# Substitutions in a minibinder against MutT4

The target is the putative mutator protein MutT4 from Clostridiaceae.

Target sequence: MKIAAMGIVVKDHQVLLVNRKWYPKLWSPPGGFVDAGETVEQAVYREVWEETGVVCKVMGKIHELVYEDSHVIIYACLYLSGELQCSFESFEVRWFEIDCLPSPLSPDIAVFEKALRTIQDIANP

Starting binder sequence: SARLVVLFLKLKRAMTQEYRSKELIGKLERGEAKPKGSAPAHIASLKRTIAQAKKDQPRLSRAYSRAAAQ

Structure prediction before any mutation:
């Protein structure tokens, strides 16, 4: 079983998504497979920074996906700082308002809404 | 779907492997990185990684396209 991790970074009412510039396209949170010697949360932090230039705080696990030999764990993350930087020329990164998410999108919209609630609950205890 | 997410992540990993391996080969050729073993042996290993990554990308792209069409 291989472990991958994604971070849904929340800033106000926006979420951070990445996509390829060329087909195949899928708007999705930054993420990737966990490297040897790091925790899943460390992988989320690293992938968010590498793919987007954003520094975040990894808060809580909110969702899981399993397909074949791969287990994807999704975290809610709090935006702390950083200007968007596209780490690879074939990728793009954008903020999207939660009520205006793009297509095609994964995971389901409900997961993004859960990420927003999780971060808002921390801000309004 | 989980299927689409996993296929997309695998495609991204192959792209990243190719990019970073090419970057490291350049650094090794310019003497800007310390090789594992000899530089020629390390470069040969990186070239094999690149070849596999390049082979994986169209396969994963087609698998993604088929899954997305469902």
């Amino acid at each position: 079983m291989k472990i991958a991790a994604m971070g849904i970074v929340v800033k106000d009412h926006q979420v951070l998504l990445v996509n390829r510039k060329w087909y195949p396209k899928l708007w999705s949170p930054p993420g990737g497979f966990v490297d040897a010697g790091e925790t899943v949360e460390q992988a989320v932090y690293r992938e968010v920074w590498e793919e987007t230039g954003v520094v975040c705080k990894v808060m809580g696990k909110i969702h899981e996906l399993v397909y074949e030999d791969s287990h994807v764990i999704i975290y809610a993350c709090l935006y702390l700082s950083g200007e968007l930087q596209c780490s690879f020329e074939s990728f793009e990164v954008r903020w999207f308002e939660i009520d205006c998410l793009p297509s095609p999108l994964s995971p389901d919209i409900a997961v993004f809404e859960k990420a927003l609630r999780t971060i808002q609950d921390i801000a309004n205890p | 779907s989980a299927r689409l997410v996993v296929l997309f992540l695998k495609l991204k990993r192959a792209m990243t492997q190719e990019y970073r391996s090419k970057e490291l080969i350049g650094k090794l050729e310019r003497g800007e990185a310390k090789p594992k073993g000899s530089a020629p042996a390390h470069i040969a290993s990186l070239k094999r990684t690149i070849a596999q990554a390049k082979k994986d990308q169209p396969r994963l792209s087609r698998a993604y396209s088929r899954a997305a069409a469902q």

All structures and outcomes here are computed predictions, and none has been measured in an experiment.

## Candidate 1: arginine 13 to glutamine

With arginine 13 changed to glutamine, the binder is predicted to hold the target about as tightly as before. In the binder's first helix, Arg13 rests against target Phe33, close to the like charge of target Lys2. Gln13 keeps the Phe33 contact and removes that charge pairing, to no evident benefit. The starting design remains the parent sequence.

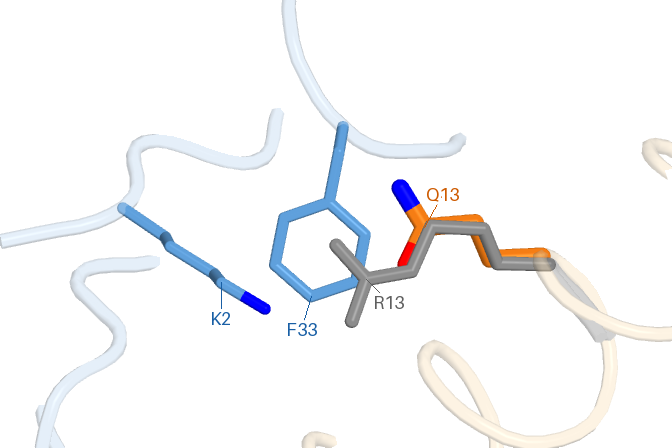
Arginine 13 to glutamine beside target Lys2 and Phe33, with the old side chain gray, the new one orange and target residues blue. Dashes in these pictures mark polar contacts in a single prediction; the description keeps to bonds found in a majority of the models.

## Candidate 2: tyrosine 19 to methionine

The predicted verdict on tyrosine 19 to methionine is essentially unchanged binding. Both side chains reach from the first helix to target Phe88, suggesting that a flexible nonpolar chain can stand in for the ring. Elsewhere, binder Leu11 loses contact with target Arg20, and the binder's own Arg20 nears the positive target Arg46. The substitution is not kept.

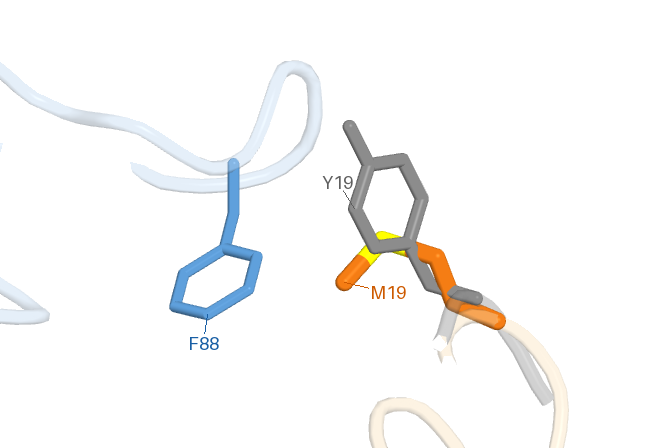
Tyrosine 19 to methionine beside target Phe88.

## Candidate 3: leucine 11 to tryptophan

Leucine 11 to tryptophan gives a computed affinity roughly matching that of the parent sequence. Leu11, in the first helix, touches target Arg20 and Pro24; the larger Trp11 keeps Arg20 and trades Pro24 for Ser90 and Phe91. Among other shifts, binder Phe8 leaves target Lys25 and Leu26, and binder Arg3 loses its hydrogen bond to target Tyr67. Gains and losses may cancel, and Leu11 stays.

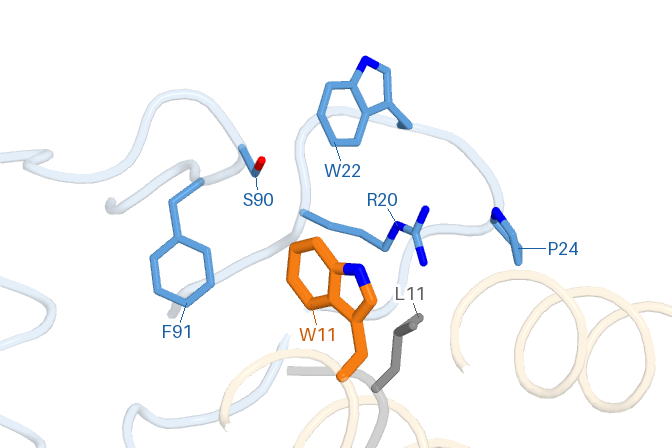
Leucine 11 to tryptophan among target Arg20, Trp22, Pro24, Ser90 and Phe91.

## Candidate 4: arginine 3 to tyrosine

Compared with the parent sequence, the binder carrying arginine 3 to tyrosine shows a predicted loss of affinity. Near the start of the first helix, Tyr3 still lies against target Tyr67 but lacks the hydrogen bond Arg3 makes to it. Candidate 3 loses that bond without a net penalty, so a poor fit of the rigid ring may matter more. Arg3 stays.

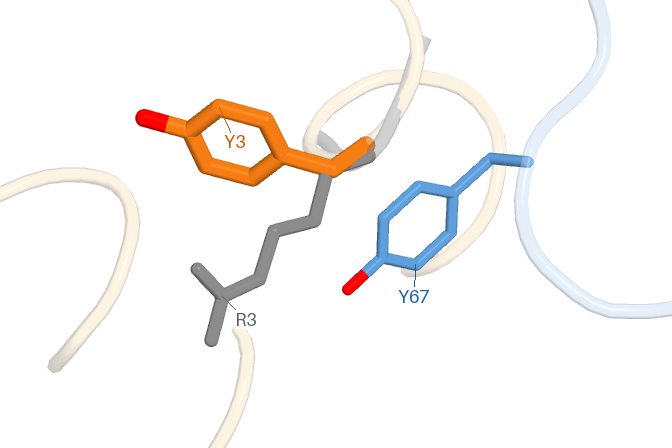
Arginine 3 to tyrosine beside target Tyr67.

## Candidate 5: tyrosine 19 to histidine

For tyrosine 19 to histidine, the modelled binding verdict is steady. The smaller, more polar ring preserves the contact with target Phe88, while binder Arg20 again approaches target Arg46. Phe88 appears undemanding about its partner. The parent sequence is unchanged.

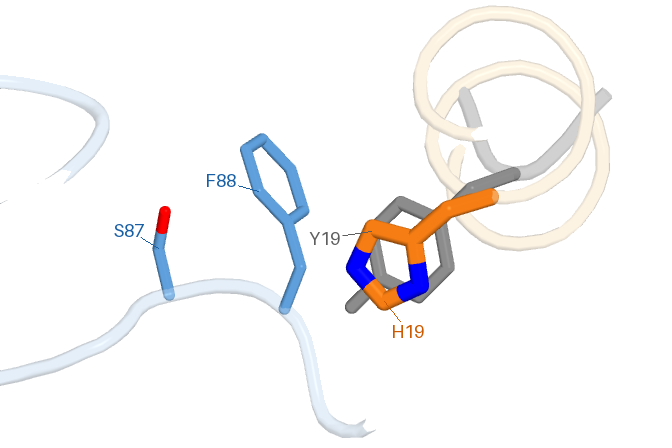
Tyrosine 19 to histidine beside target Ser87 and Phe88.

## Candidate 6: serine 61 to threonine

Modelling suggests that the binder gains affinity on changing serine 61 to threonine. Ser61, in the second helix, only grazes target Pro24, whereas Thr61 settles against Tyr23 in the same target loop. Threonine keeps a hydroxyl and adds a methyl group, which plausibly offers the aromatic ring more nonpolar surface. The gain comes despite binder Arg20 nearing target Arg46, and Thr61 enters the parent sequence.

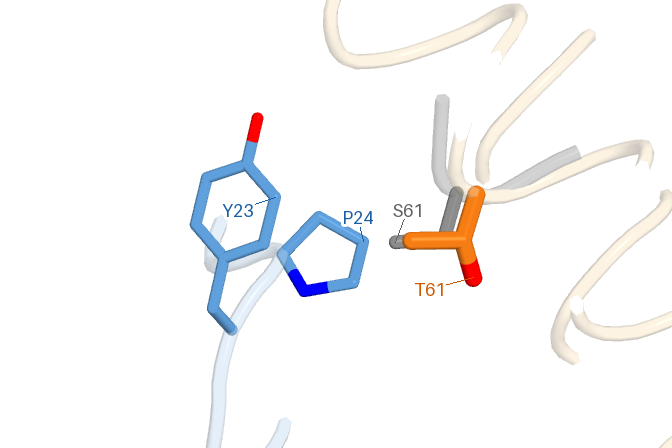
Serine 61 to threonine beside target Tyr23 and Pro24.

## Candidate 7: arginine 3 to glutamate

Once arginine 3 is changed to glutamate, the binder is expected to bind much as the new parent sequence does. Glu3 retains both the close contact and a hydrogen bond with target Tyr67. A tyrosine hydroxyl can donate or accept such a bond, which may be why reversing the charge matters little. The substitution is not carried forward.

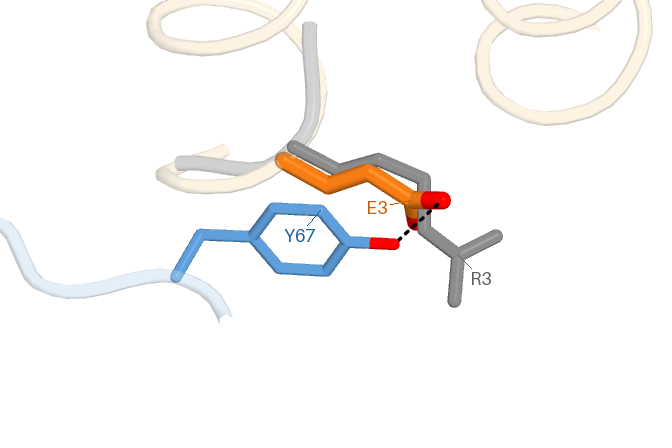
Arginine 3 to glutamate beside target Tyr67.

## Candidate 8: phenylalanine 8 to alanine

The computed verdict on phenylalanine 8 to alanine is little change in binding. Phe8 extends from the first helix to target Arg20, Lys25 and Leu26, while Ala8 only brushes Leu26. Hydrogen bonds from binder Arg3 and Tyr64 also disappear. New contacts may compensate: binder Val5 with target Val72, binder Arg20 with target Phe88, and binder Thr61 with target Pro24. Phe8 stays.

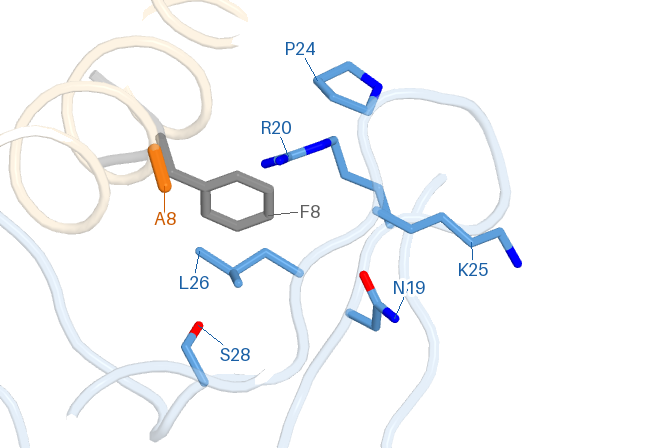
Phenylalanine 8 to alanine among target Asn19, Arg20, Pro24, Lys25, Leu26 and Ser28.

## Candidate 9: leucine 9 to lysine

Leucine 9 to lysine leaves predicted affinity far below that of the parent sequence. Leu9, in the first helix, sits against Met6, Phe33 and Val72, a hydrophobic patch on the target's strands. The variant cannot be placed reliably on the target, so its contacts are unknown. A likely explanation is the cost of burying a charged amine among nonpolar side chains. Leu9 stays.

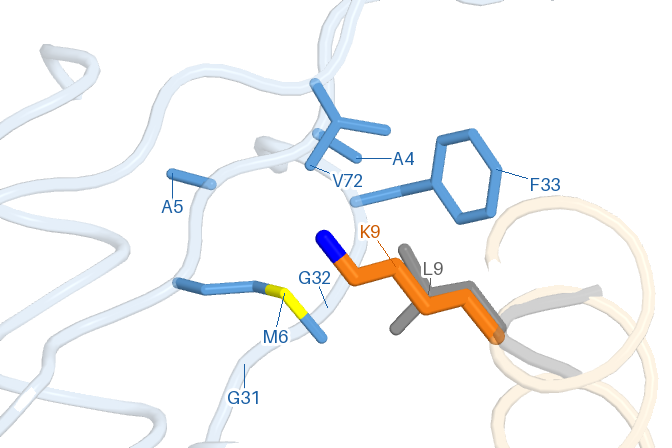
Leucine 9 to lysine, overlaid on the parent's pose, among target residues including Met6, Phe33 and Val72.

## Candidate 10: arginine 13 to glutamine

Compared with the parent sequence, which now carries Thr61, arginine 13 to glutamine brings no clear change in predicted affinity. Gln13 again keeps the contact with target Phe33 and removes the positive charge near target Lys2. The repeated result suggests that any repulsion there is minor. Arg13 stays.

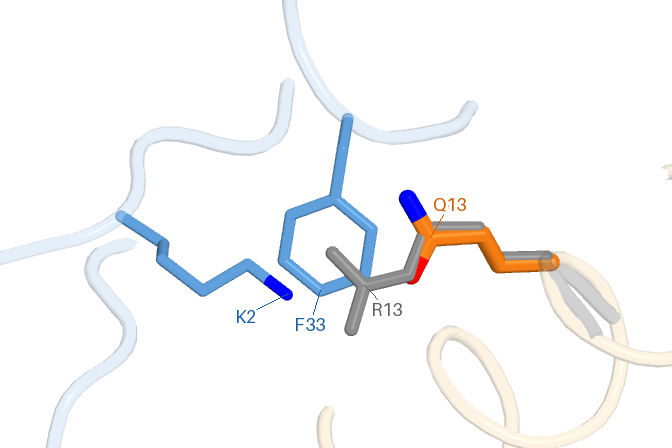
Arginine 13 to glutamine beside target Lys2 and Phe33.

## Candidate 11: arginine 13 to histidine

For arginine 13 to histidine, predicted binding holds steady. The mostly neutral ring meets target Phe33 without placing a like charge by target Lys2, and binder Tyr64 gains contact with target Leu26. Arginine, glutamine and histidine all reach Phe33, which may explain their similar results. The substitution is not kept.

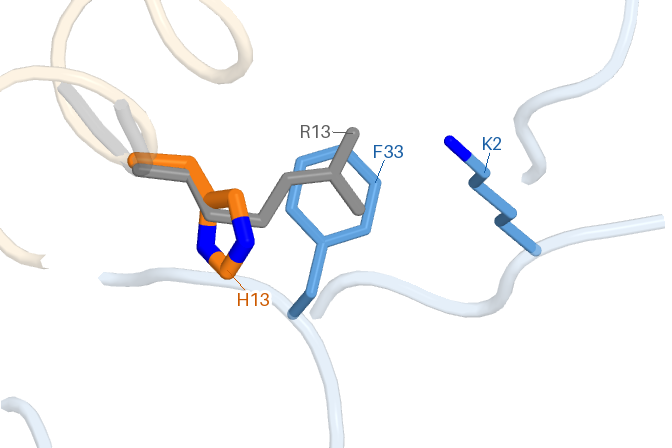
Arginine 13 to histidine beside target Lys2 and Phe33.

## Candidate 12: methionine 15 to histidine

Modelling suggests that the binder gains affinity with methionine 15 to histidine. Met15, in the first helix, touches target Arg20 and Phe91, whereas His15 lies against Trp22 in a target loop. Binder Phe8 also gains target Trp22 and Pro24 while leaving Lys25, and binder Val5 reaches target Val72. Binder Leu11 loses target Arg20, and binder Arg3 its hydrogen bond to target Tyr67.

Rings gathering around the broad indole of Trp22 plausibly outweigh those losses. His15 joins Thr61 in the parent sequence.

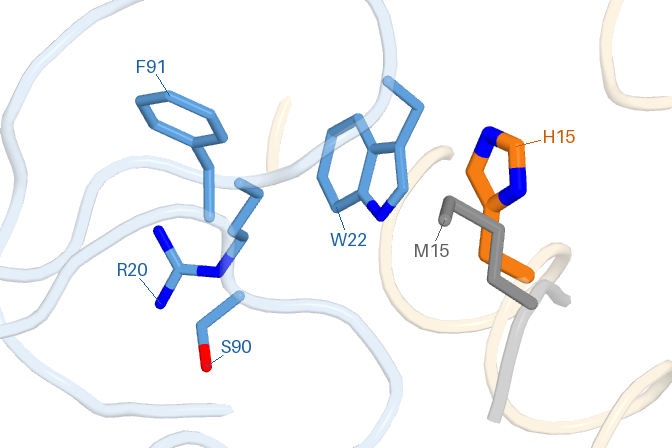
Methionine 15 to histidine among target Arg20, Trp22, Ser90 and Phe91.

## Candidate 13: arginine 3 to isoleucine

With arginine 3 changed to isoleucine, the binder is predicted to bind about as before. In this parent sequence, Arg3 leans on target Tyr67 without a hydrogen bond, and the aliphatic Ile3 supplies a similar contact. Binder Tyr64 additionally meets target Tyr23, with no clear net effect. Arg3 stays.

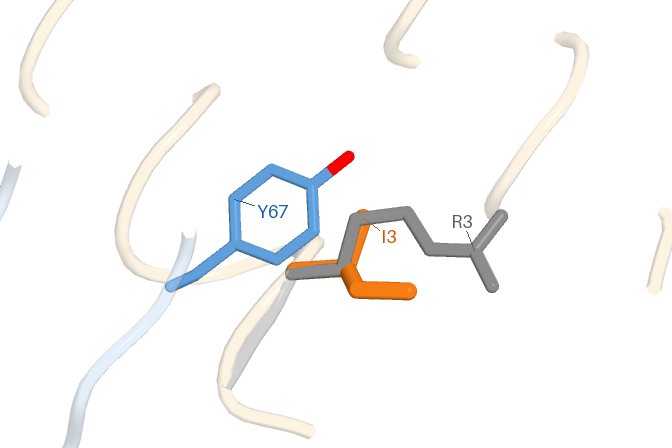
Arginine 3 to isoleucine beside target Tyr67.

## Candidate 14: histidine 15 to valine

The predicted verdict on histidine 15 to valine is reduced binding. Val15 gives up target Trp22 for Phe91, and the neighbouring changes of candidate 12 reverse, including the contacts of binder Phe8 with target Trp22 and Pro24. Methionine and valine both touch Phe91 and both trail histidine, supporting the inference that the arrangement around Trp22 is preferable. His15 stays.

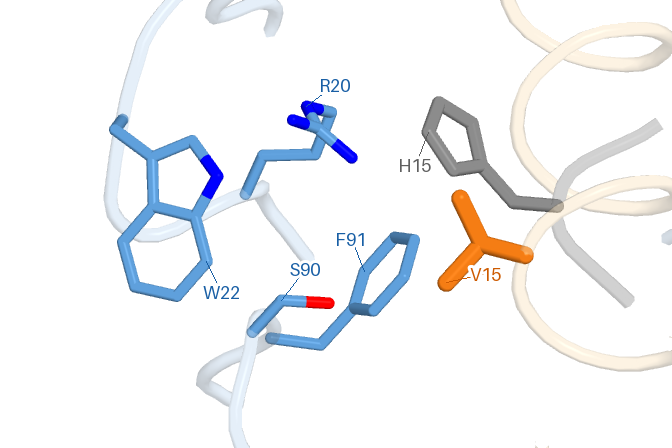
Histidine 15 to valine among target Arg20, Trp22, Ser90 and Phe91.

## Candidate 15: tyrosine 19 to histidine

Tyrosine 19 to histidine, now alongside His15 and Thr61, gives a computed affinity level with the parent sequence. His19 maintains the contact with target Phe88. Binder Arg3 regains its hydrogen bond to target Tyr67, while binder Arg20 nears the like charge of target Arg46. Tyr19 stays.

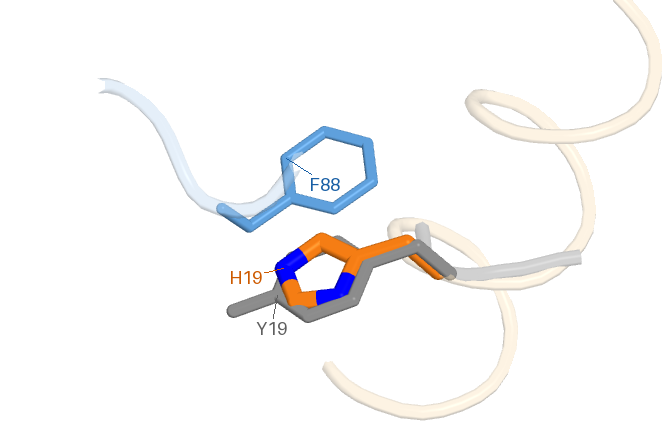
Tyrosine 19 to histidine beside target Phe88.

## Candidate 16: alanine 2 to glycine

Compared with the parent sequence, the binder carrying alanine 2 to glycine shows no appreciable change in predicted affinity. At the tip of the first helix, Ala2 rests on target Leu65, whereas Gly2 only skims Leu65, Val66 and Tyr67. Binder Leu7 gains contact with target Tyr67, perhaps offsetting the missing methyl group. Ala2 stays.

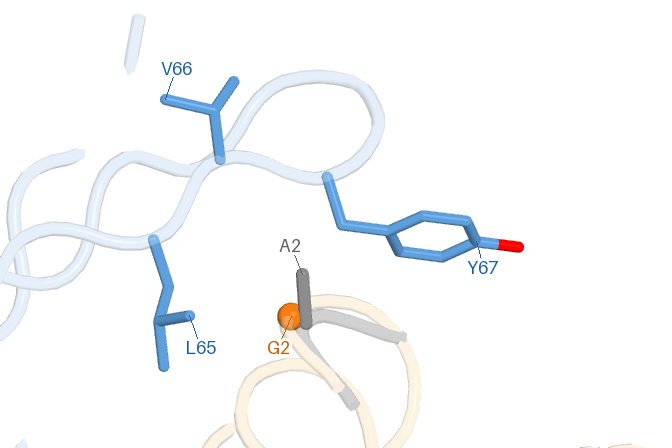
Alanine 2 to glycine beside target Leu65, Val66 and Tyr67.

## The resulting design and what MutT4 wants from a binder

The best design is candidate 12, combining serine 61 to threonine with methionine 15 to histidine. It is predicted to bind far better than the start, and its interface is modelled with confidence.

Final binder sequence: SARLVVLFLKLKRAHTQEYRSKELIGKLERGEAKPKGSAPAHIASLKRTIAQAKKDQPRLTRAYSRAAAQ

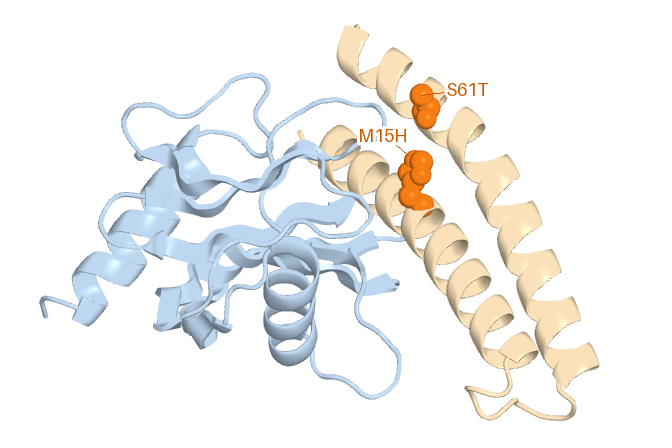
The final complex, with the target pale blue, the binder pale orange and the substituted His15 and Thr61 side chains as orange spheres.

The predictions favor a helix that presents nonpolar side chains to the target's strands, with binder Val5 and Leu9 against target Met6 and Val72. At the target's loop, they favor histidine at binder position 15 against Trp22 and threonine at position 61 against Tyr23.

In the final model, binder Lys10 forms salt bridges with target Glu68 and Asp69, and binder Lys12 with target Glu47, Glu51 and Glu89. Positive charge looks suitable at both positions, although no candidate tests it.

Binder positions 13 and 19 accept the tested side chains, all of which still reach target Phe33 and Phe88, respectively, and positions 2, 8 and 11 each tolerate the one substitution tried. Position 3 accepts arginine, glutamate or isoleucine against target Tyr67. The predictions argue against tyrosine at position 3, valine or methionine in place of His15, and above all lysine at position 9, which faces the target's hydrophobic patch.